# Designing a helical minibinder for thioredoxin

The starting design is an 81-residue helical minibinder that rests its first two helices against thioredoxin from Bacillales.

Starting design: GLEEILERVMERAGEEAERRLRRRRGLSEEELSYELARANFRLLIRAIERVKEFFEENGDEMSEEEMERIVEEALDRVLNQ

Target: MSINIASIDNYQELVKEGFVIVDFYTDFCAPCKRFAKILDDVDFEMSFVNIVKVNATHYPELAERFDIKASPTVLFYKDNVIVEQHVGVIEMEPLKEKIASYIY

On binder helix 1, L6, E7 and M10 gather around target F28. Helix 2 supplies the rest of the interface, with F41 lying against target loops and A37 forming a backbone-to-backbone hydrogen bond with target S71. All structures and binding effects here are computed, not measured, and may be mistaken.

Each design makes replacements in the baseline, the best binder so far.

## Design 1

Binder L6 touches target F28, S33 hydrogen-bonds to the target V89 backbone, Y34 meets target V87, and L44 covers target T26, F28 and T57. How do L6V, S33I, Y34S and L44A affect predicted binding?

Result: The design probably underperforms the baseline, which stays. A44 reaches only target T26, and I33 trades the hydrogen bond for contact with target G88. Smaller side chains plausibly leave the surface less well covered.

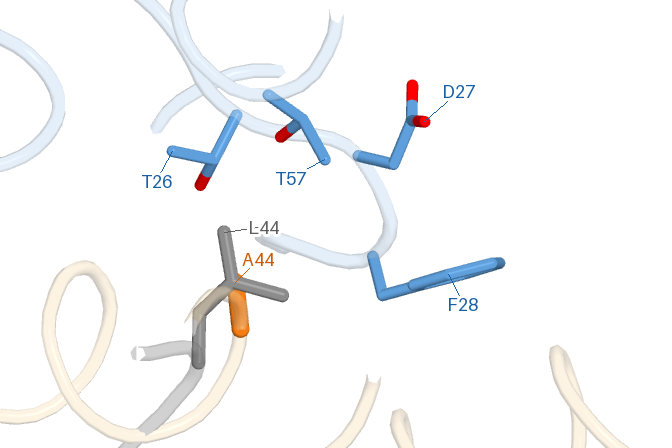
L44A, with the old side chain gray, the new one orange, and target T26, F28 and T57 blue. Throughout, dashed lines are the polar contacts of just the one model drawn; only those that persist from model to model count as bonds in the text.

## Design 2

Binder L6, Y34 and A37 contact target F28, V87 and S71 respectively, while F41 lies against target T26 and I68 to A70. Up, down or flat: predicted binding after L6M, Y34V, A37P and F41I?

Result: Far down. No reliable bound arrangement emerges. Proline lacks an amide hydrogen and distorts helices, so it may disrupt the backbone pairing with target S71.

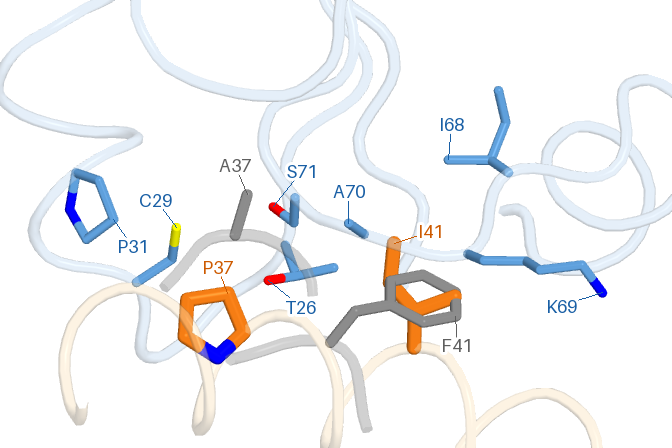
F41I and A37P beside target T26, I68 and S71.

## Design 3

Binder L36 and N40 touch target P31, while F41 and L44 share target T26. Does combining L36K, N40T, F41D and L44V give a stronger, weaker or unchanged binder in the prediction?

Result: A much weaker predicted binder, whose placement is uncertain. Burying aspartate's charge where an aromatic ring sat is a plausible cost.

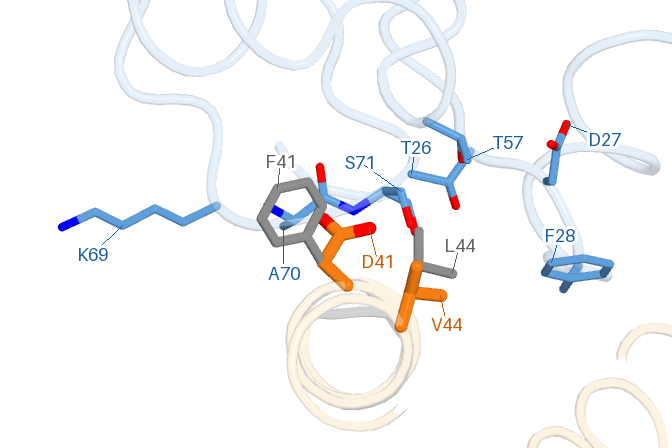
F41D and L44V overlaid on the baseline pose, near target T26, F28 and A70.

## Design 4

Binder S33 bonds to the target V89 backbone, N40 touches target P31, and F41 and L44 flank target T26. Is modelled binding tighter or looser after S33Q, N40Q, F41W and L44E?

Result: Tighter, as modelled, and this becomes the baseline. W41 keeps phenylalanine's contacts and adds target A56 and S71. E44 hydrogen-bonds to target T26 and the target backbone at F28 and C29, Q40 to the target F28 backbone, and Q33 to target R34. Binder E18 also gains a salt bridge with target R34. A broader ring and polar partners for the loop backbone probably both help, though their shares cannot be separated.

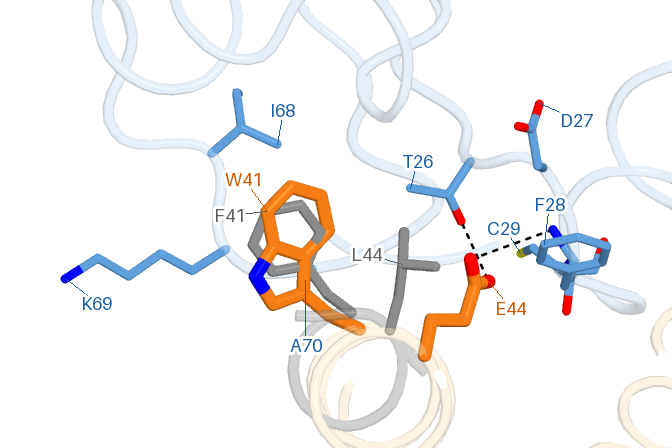
F41W and L44E against target T26, F28, C29 and I68.

## Design 5

Binder E18 pairs with target R34, E30 touches target H86, L36 meets target P31, and W41 reaches target A56. True or false: E18S, E30Y, L36F and W41F together are predicted to beat the baseline?

Result: False, the design is expected to fall far short. S18 and Y30 hold no lasting contacts, and F41 misses target A56. Losing both a salt bridge and ring surface may explain the drop.

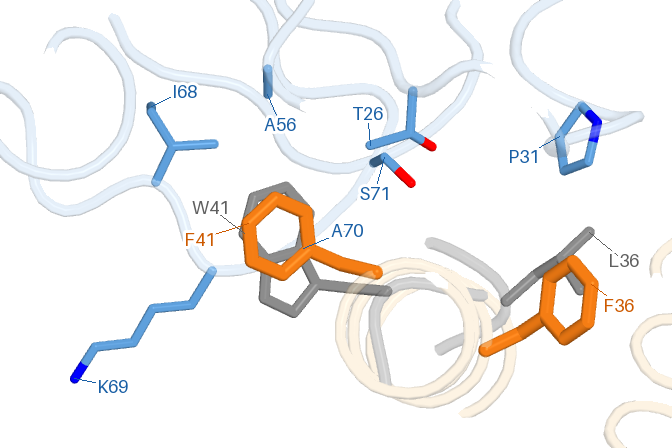
W41F and L36F near target P31, A56 and I68.

## Design 6

Binder E7 touches target F28, Y34 meets target V87, A37 sits against target A70 and S71, and R38 grazes target K69, A70 and V87. How do E7Q, Y34F, A37E and R38E affect predicted binding?

Result: The design probably underperforms the baseline by a wide margin, and it cannot be placed reliably. With the two backbones so close at binder position 37, glutamate may not fit.

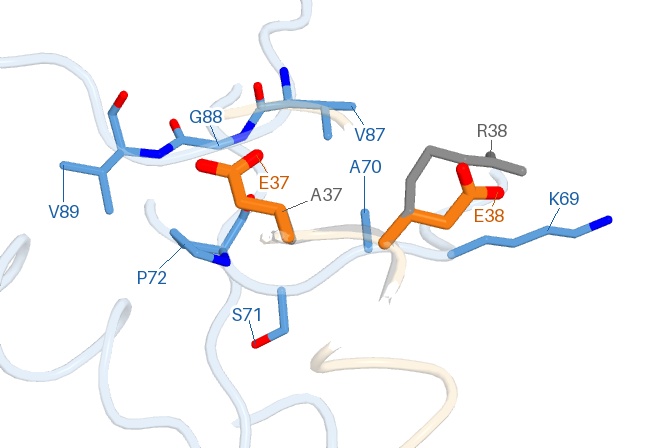
A37E and R38E overlaid on the baseline pose, near target A70, S71 and V87.

## Design 7

Binder E7 touches target F28 and W41 spans target T26, A56 and I68 to S71, while L32 and A74 have no regular partner. Up, down or flat: predicted binding after E7S, L32I, W41F and A74L?

Result: Sharply down. S7 still touches target F28, but F41 loses target A56, and binder E18 loses its salt bridge. The smaller ring is a suspect, although I32 and L74 could act through the fold.

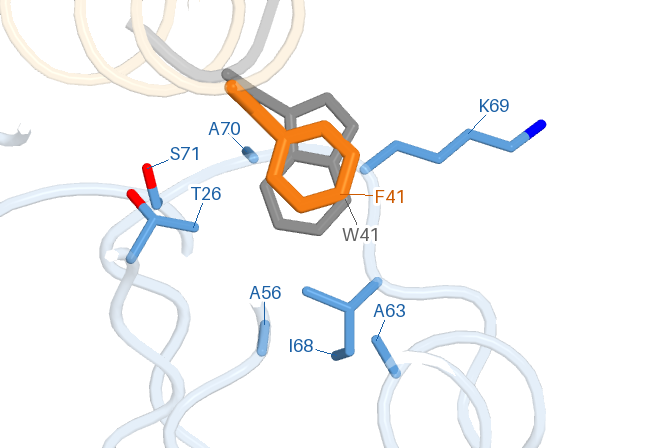
W41F among target T26, A56, I68 and S71.

## Design 8

Binder E7 rests on target F28 and E11 brushes target A30, while E3 and F55 make no lasting contact. Where do E3R, E7T, E11D and F55L put the predicted binder: stronger, weaker or unchanged?

Result: Stronger by prediction, so all four replacements carry forward. R3 forms a salt bridge with target D27 and joins T7 on target F28, while D11 pairs with target K33. Complementary charges along helix 1 are the likely benefit.

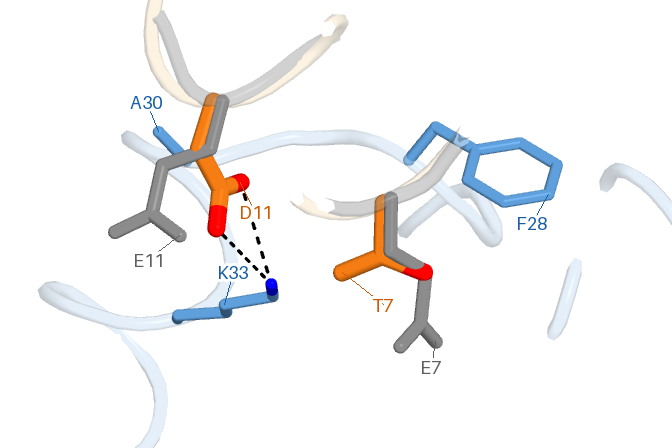
E7T and E11D beside target F28, A30 and K33.

## Design 9

Binder L6 touches target F28, D11 pairs with target K33, A37 hugs target S71, and E44 hydrogen-bonds to the target T26 loop. Is modelled binding tighter or looser after L6N, D11E, A37L and E44L?

Result: Much looser in the model, with no dependable pose. Leucine may crowd position 37, and at 44 its side chain cannot make glutamate's hydrogen bonds.

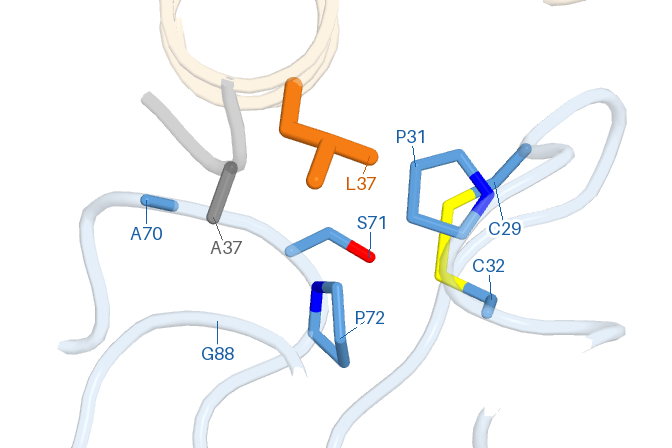
A37L near target P31, A70, S71 and P72.

## Design 10

Binder M10 and I48 rest on target F28, whose backbone bonds to binder Q40 and E44. True or false: M10F, Q40E, E44D and I48P should improve predicted binding?

Result: False, predicted binding is far worse. D44 keeps some hydrogen bonds, but E40 loses its bond and P48 leaves target F28. Glutamate lacks glutamine's hydrogen-bond donor, which may matter here, and proline probably disturbs helix 2.

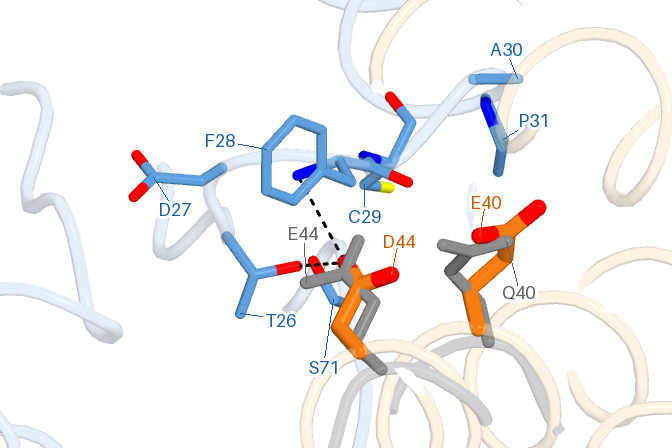
E44D and Q40E beside target T26, F28, C29 and P31.

## Design 11

Binder Y34 meets target V87, W41 reaches target A56, E44 bonds to the target T26 loop, and E68 has no stable partner. How do Y34R, W41F, E44D and E68R affect predicted binding?

Result: The design probably falls far below the baseline. Binder R34 keeps target V87, but F41 loses target A56 and D44 loses target C29. Shortening two central side chains likely loosens the fit.

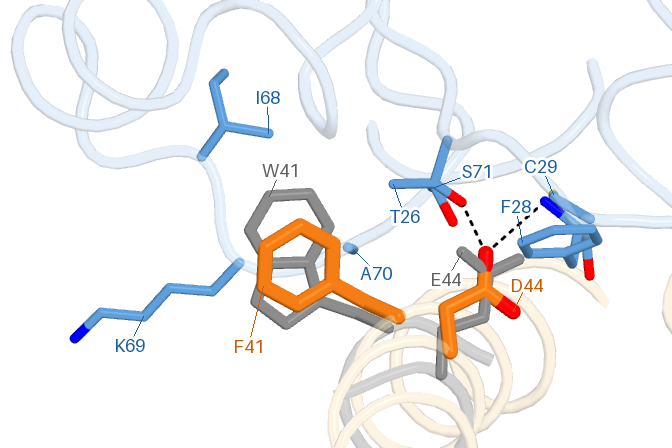
W41F and E44D near target T26, F28, C29 and I68.

## Design 12

Binder R3 pairs with target D27, Q33 touches target V89, Q40 bonds to target F28, and W41 reaches target A56. Up, down or flat: predicted binding after R3E, Q33S, Q40N and W41F?

Result: Down, by a lot. All four restore starting residues. E3 loses the salt bridge, S33 and N40 only skim the target, and F41 again misses target A56. Both reach and charge appear to matter.

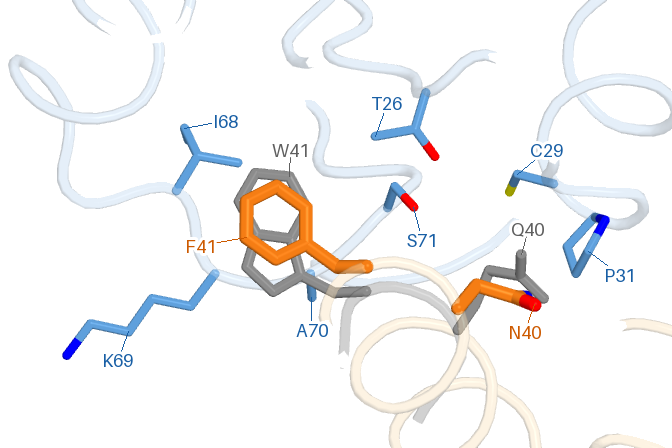
W41F and Q40N near target C29, P31, I68 and S71.

## Design 13

Binder Y34 meets target V87 and I48 meets target F28, while G14 and loop residue R25 lack steady partners. Do G14A, R25P, Y34R and I48L make the predicted binder stronger, weaker or unchanged?

Result: A stronger predicted binder, and the new baseline. Binder R34 and L48 keep the same partners, A14 grazes target A30 and P31, and E30 regains target H86. These small shifts do not clearly explain the gain. Alanine and leucine favor helices more than glycine and isoleucine do, so a steadier fold may contribute.

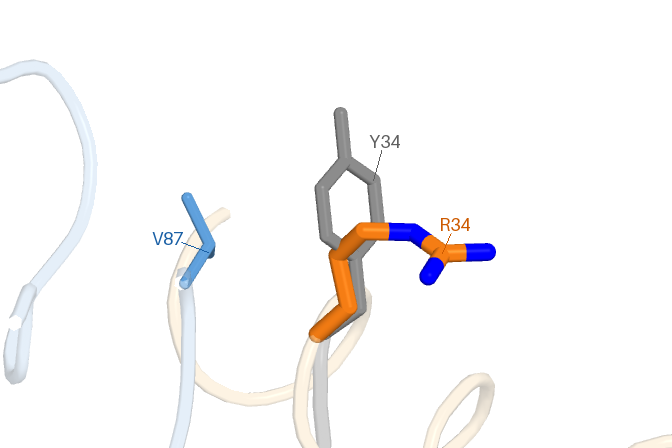
Y34R beside target V87.

## Design 14

Binder A14 grazes target A30 and P31, E30 touches target H86, Q40 bonds to target F28, and W41 reaches target A56. Is modelled binding tighter or looser after A14I, E30L, Q40R and W41F?

Result: Far looser, as modelled. I14 meets target F28, R40 bonds to the target S71 backbone instead, and binder R3, D11 and E18 lose their salt bridges. F41 keeps target A56 this time, so that contact cannot be the whole story. Added bulk at 14 and 40 may displace helix 1.

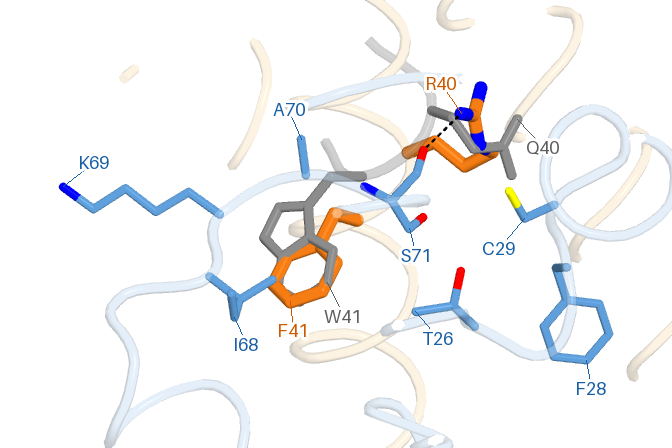
W41F and Q40R near target F28, C29, I68 and S71.

## Design 15

Binder L6 and Q40 contact target F28, E18 pairs with target R34, and the binder's own R34 touches target V87. True or false: L6Q, E18K, R34A and Q40H are predicted to outperform the baseline?

Result: False, the design is expected to do much worse. H40 keeps the backbone bond but loses target P31, and the helix 1 salt bridges disappear. Repulsion between binder K18 and target R34 may contribute.

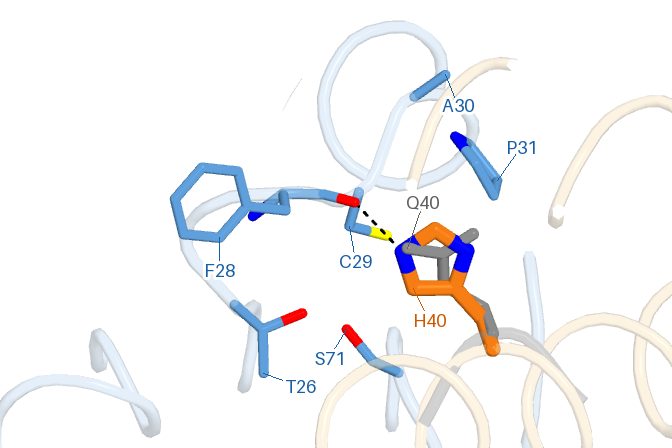
Q40H beside target F28, C29 and P31.

## Design 16

Binder L6 touches target F28, E29 lies near like-charged target E91, E30 meets target H86, and A37 nestles against target A70 and S71. How do L6Y, E29D, E30Q and A37G affect predicted binding?

Result: The design probably trails the baseline badly, even though D29 avoids target E91. G37 retains the backbone bond but loses the packing, and binder R3 loses its contacts. Alanine's methyl group may both fill a small space and steady the helix.

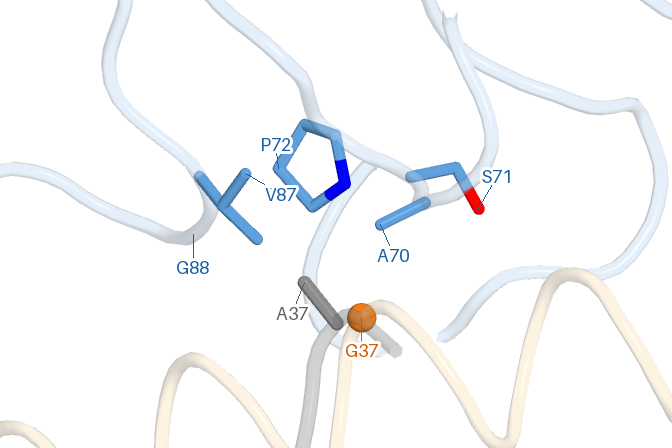
A37G against target A70, S71 and P72.

## Design 17

Binder L6 touches target F28, A14 grazes target P31, R34 meets target V87, and E44 bonds to target T26 and the target backbone at D27 and F28. Up, down or flat: predicted binding after L6I, A14E, R34K and E44I?

Result: Steeply down. I6 and K34 keep their partners, and E14 presses on target P31. I44 touches target T26 and C29 without hydrogen bonds, probably a poor exchange.

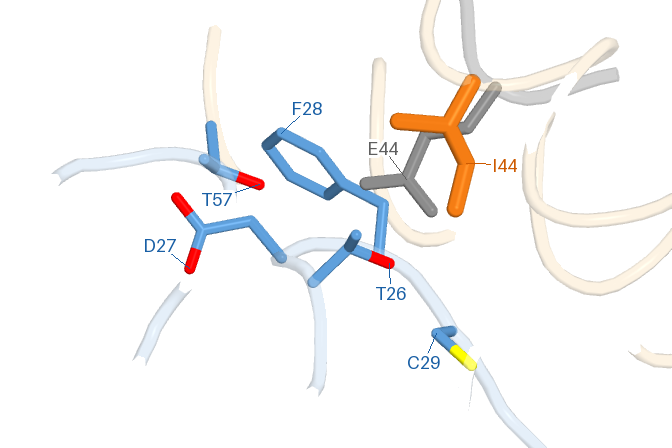
E44I beside target T26, D27, F28 and C29.

## Design 18

Binder D11 pairs with target K33, binder R34 touches target V87, and Q40 and E44 bond to the target T26 loop. Is the predicted binder stronger, weaker or unchanged with D11E, R34Y, Q40D and E44T?

Result: Much weaker by prediction. E11 and Y34 preserve their contacts, but D40 and T44 make no hydrogen bonds to the loop. Both are probably too short for the job.

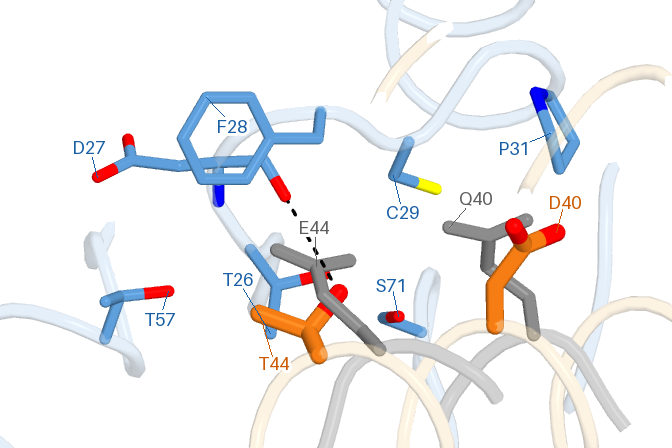
Q40D and E44T near target T26, F28, C29 and P31.

## Design 19

Binder R3 and D11 pair with target D27 and K33, L6 touches target F28, and Q33 bonds to target R34. True or false: R3F, L6V, D11E and Q33E should raise predicted binding?

Result: False, predicted binding falls greatly. V6 and E11 keep their partners, but F3 has none. E33 forms a salt bridge with target R34 yet sits near target E91. That repulsion and the loss of binder R3 may outweigh the new pair.

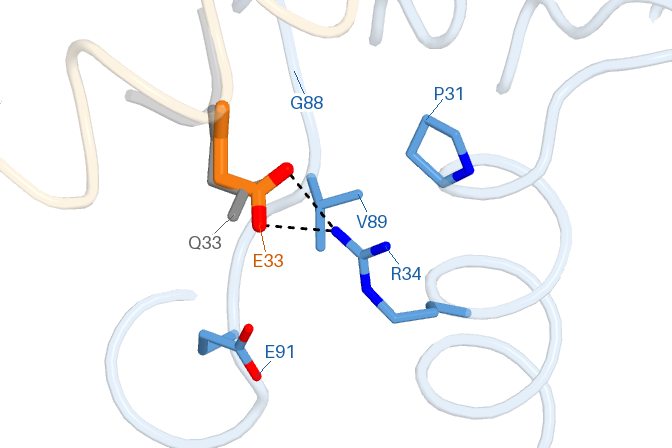
Q33E near target R34, V89 and E91.

## What the target wants

Design 13 is the best overall and is predicted to bind far better than the start. It combines the replacements of designs 4, 8 and 13.

Final design: GLREILTRVMDRAAEEAERRLRRRPGLSEEELQRELARAQWRLEIRALERVKEFLEENGDEMSEEEMERIVEEALDRVLNQ

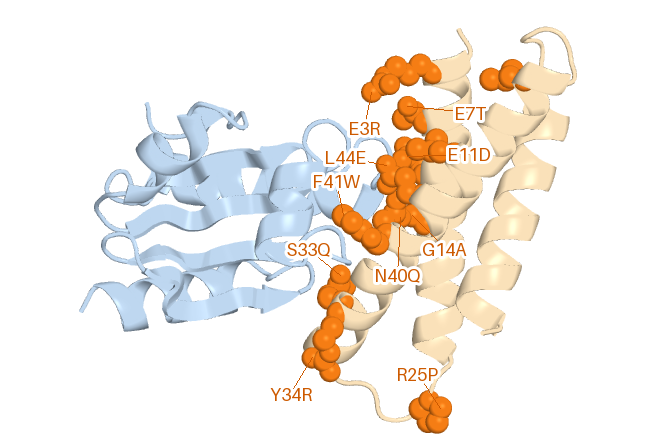
The final complex, with the target pale blue, the binder pale orange, and side chains that differ from the start as orange spheres.

Because replacements come in groups, preferences at single positions are inferences. The predictions favor an interface centered on binder helix 2, with small A37 where the backbone meets target S71 and broad, aromatic W41 across target T26, A56 and I68 to S71. Long, polar Q40 and E44 supply hydrogen bonds to the target loop around F28.

Around this center, they favor hydrophobic L6, M10 and L48 on target F28, L36 on target P31, and neutral Q33 near the opposite charges of target R34 and E91. Binder R3, D11 and E18 complement target D27, K33 and R34 respectively.

The predictions disfavor designs with glycine or a larger residue at binder position 37, a smaller side chain at 41, short or charged residues at 40, shorter or nonpolar ones at 44, proline within helix 2, or reversed charges at 3 and 18.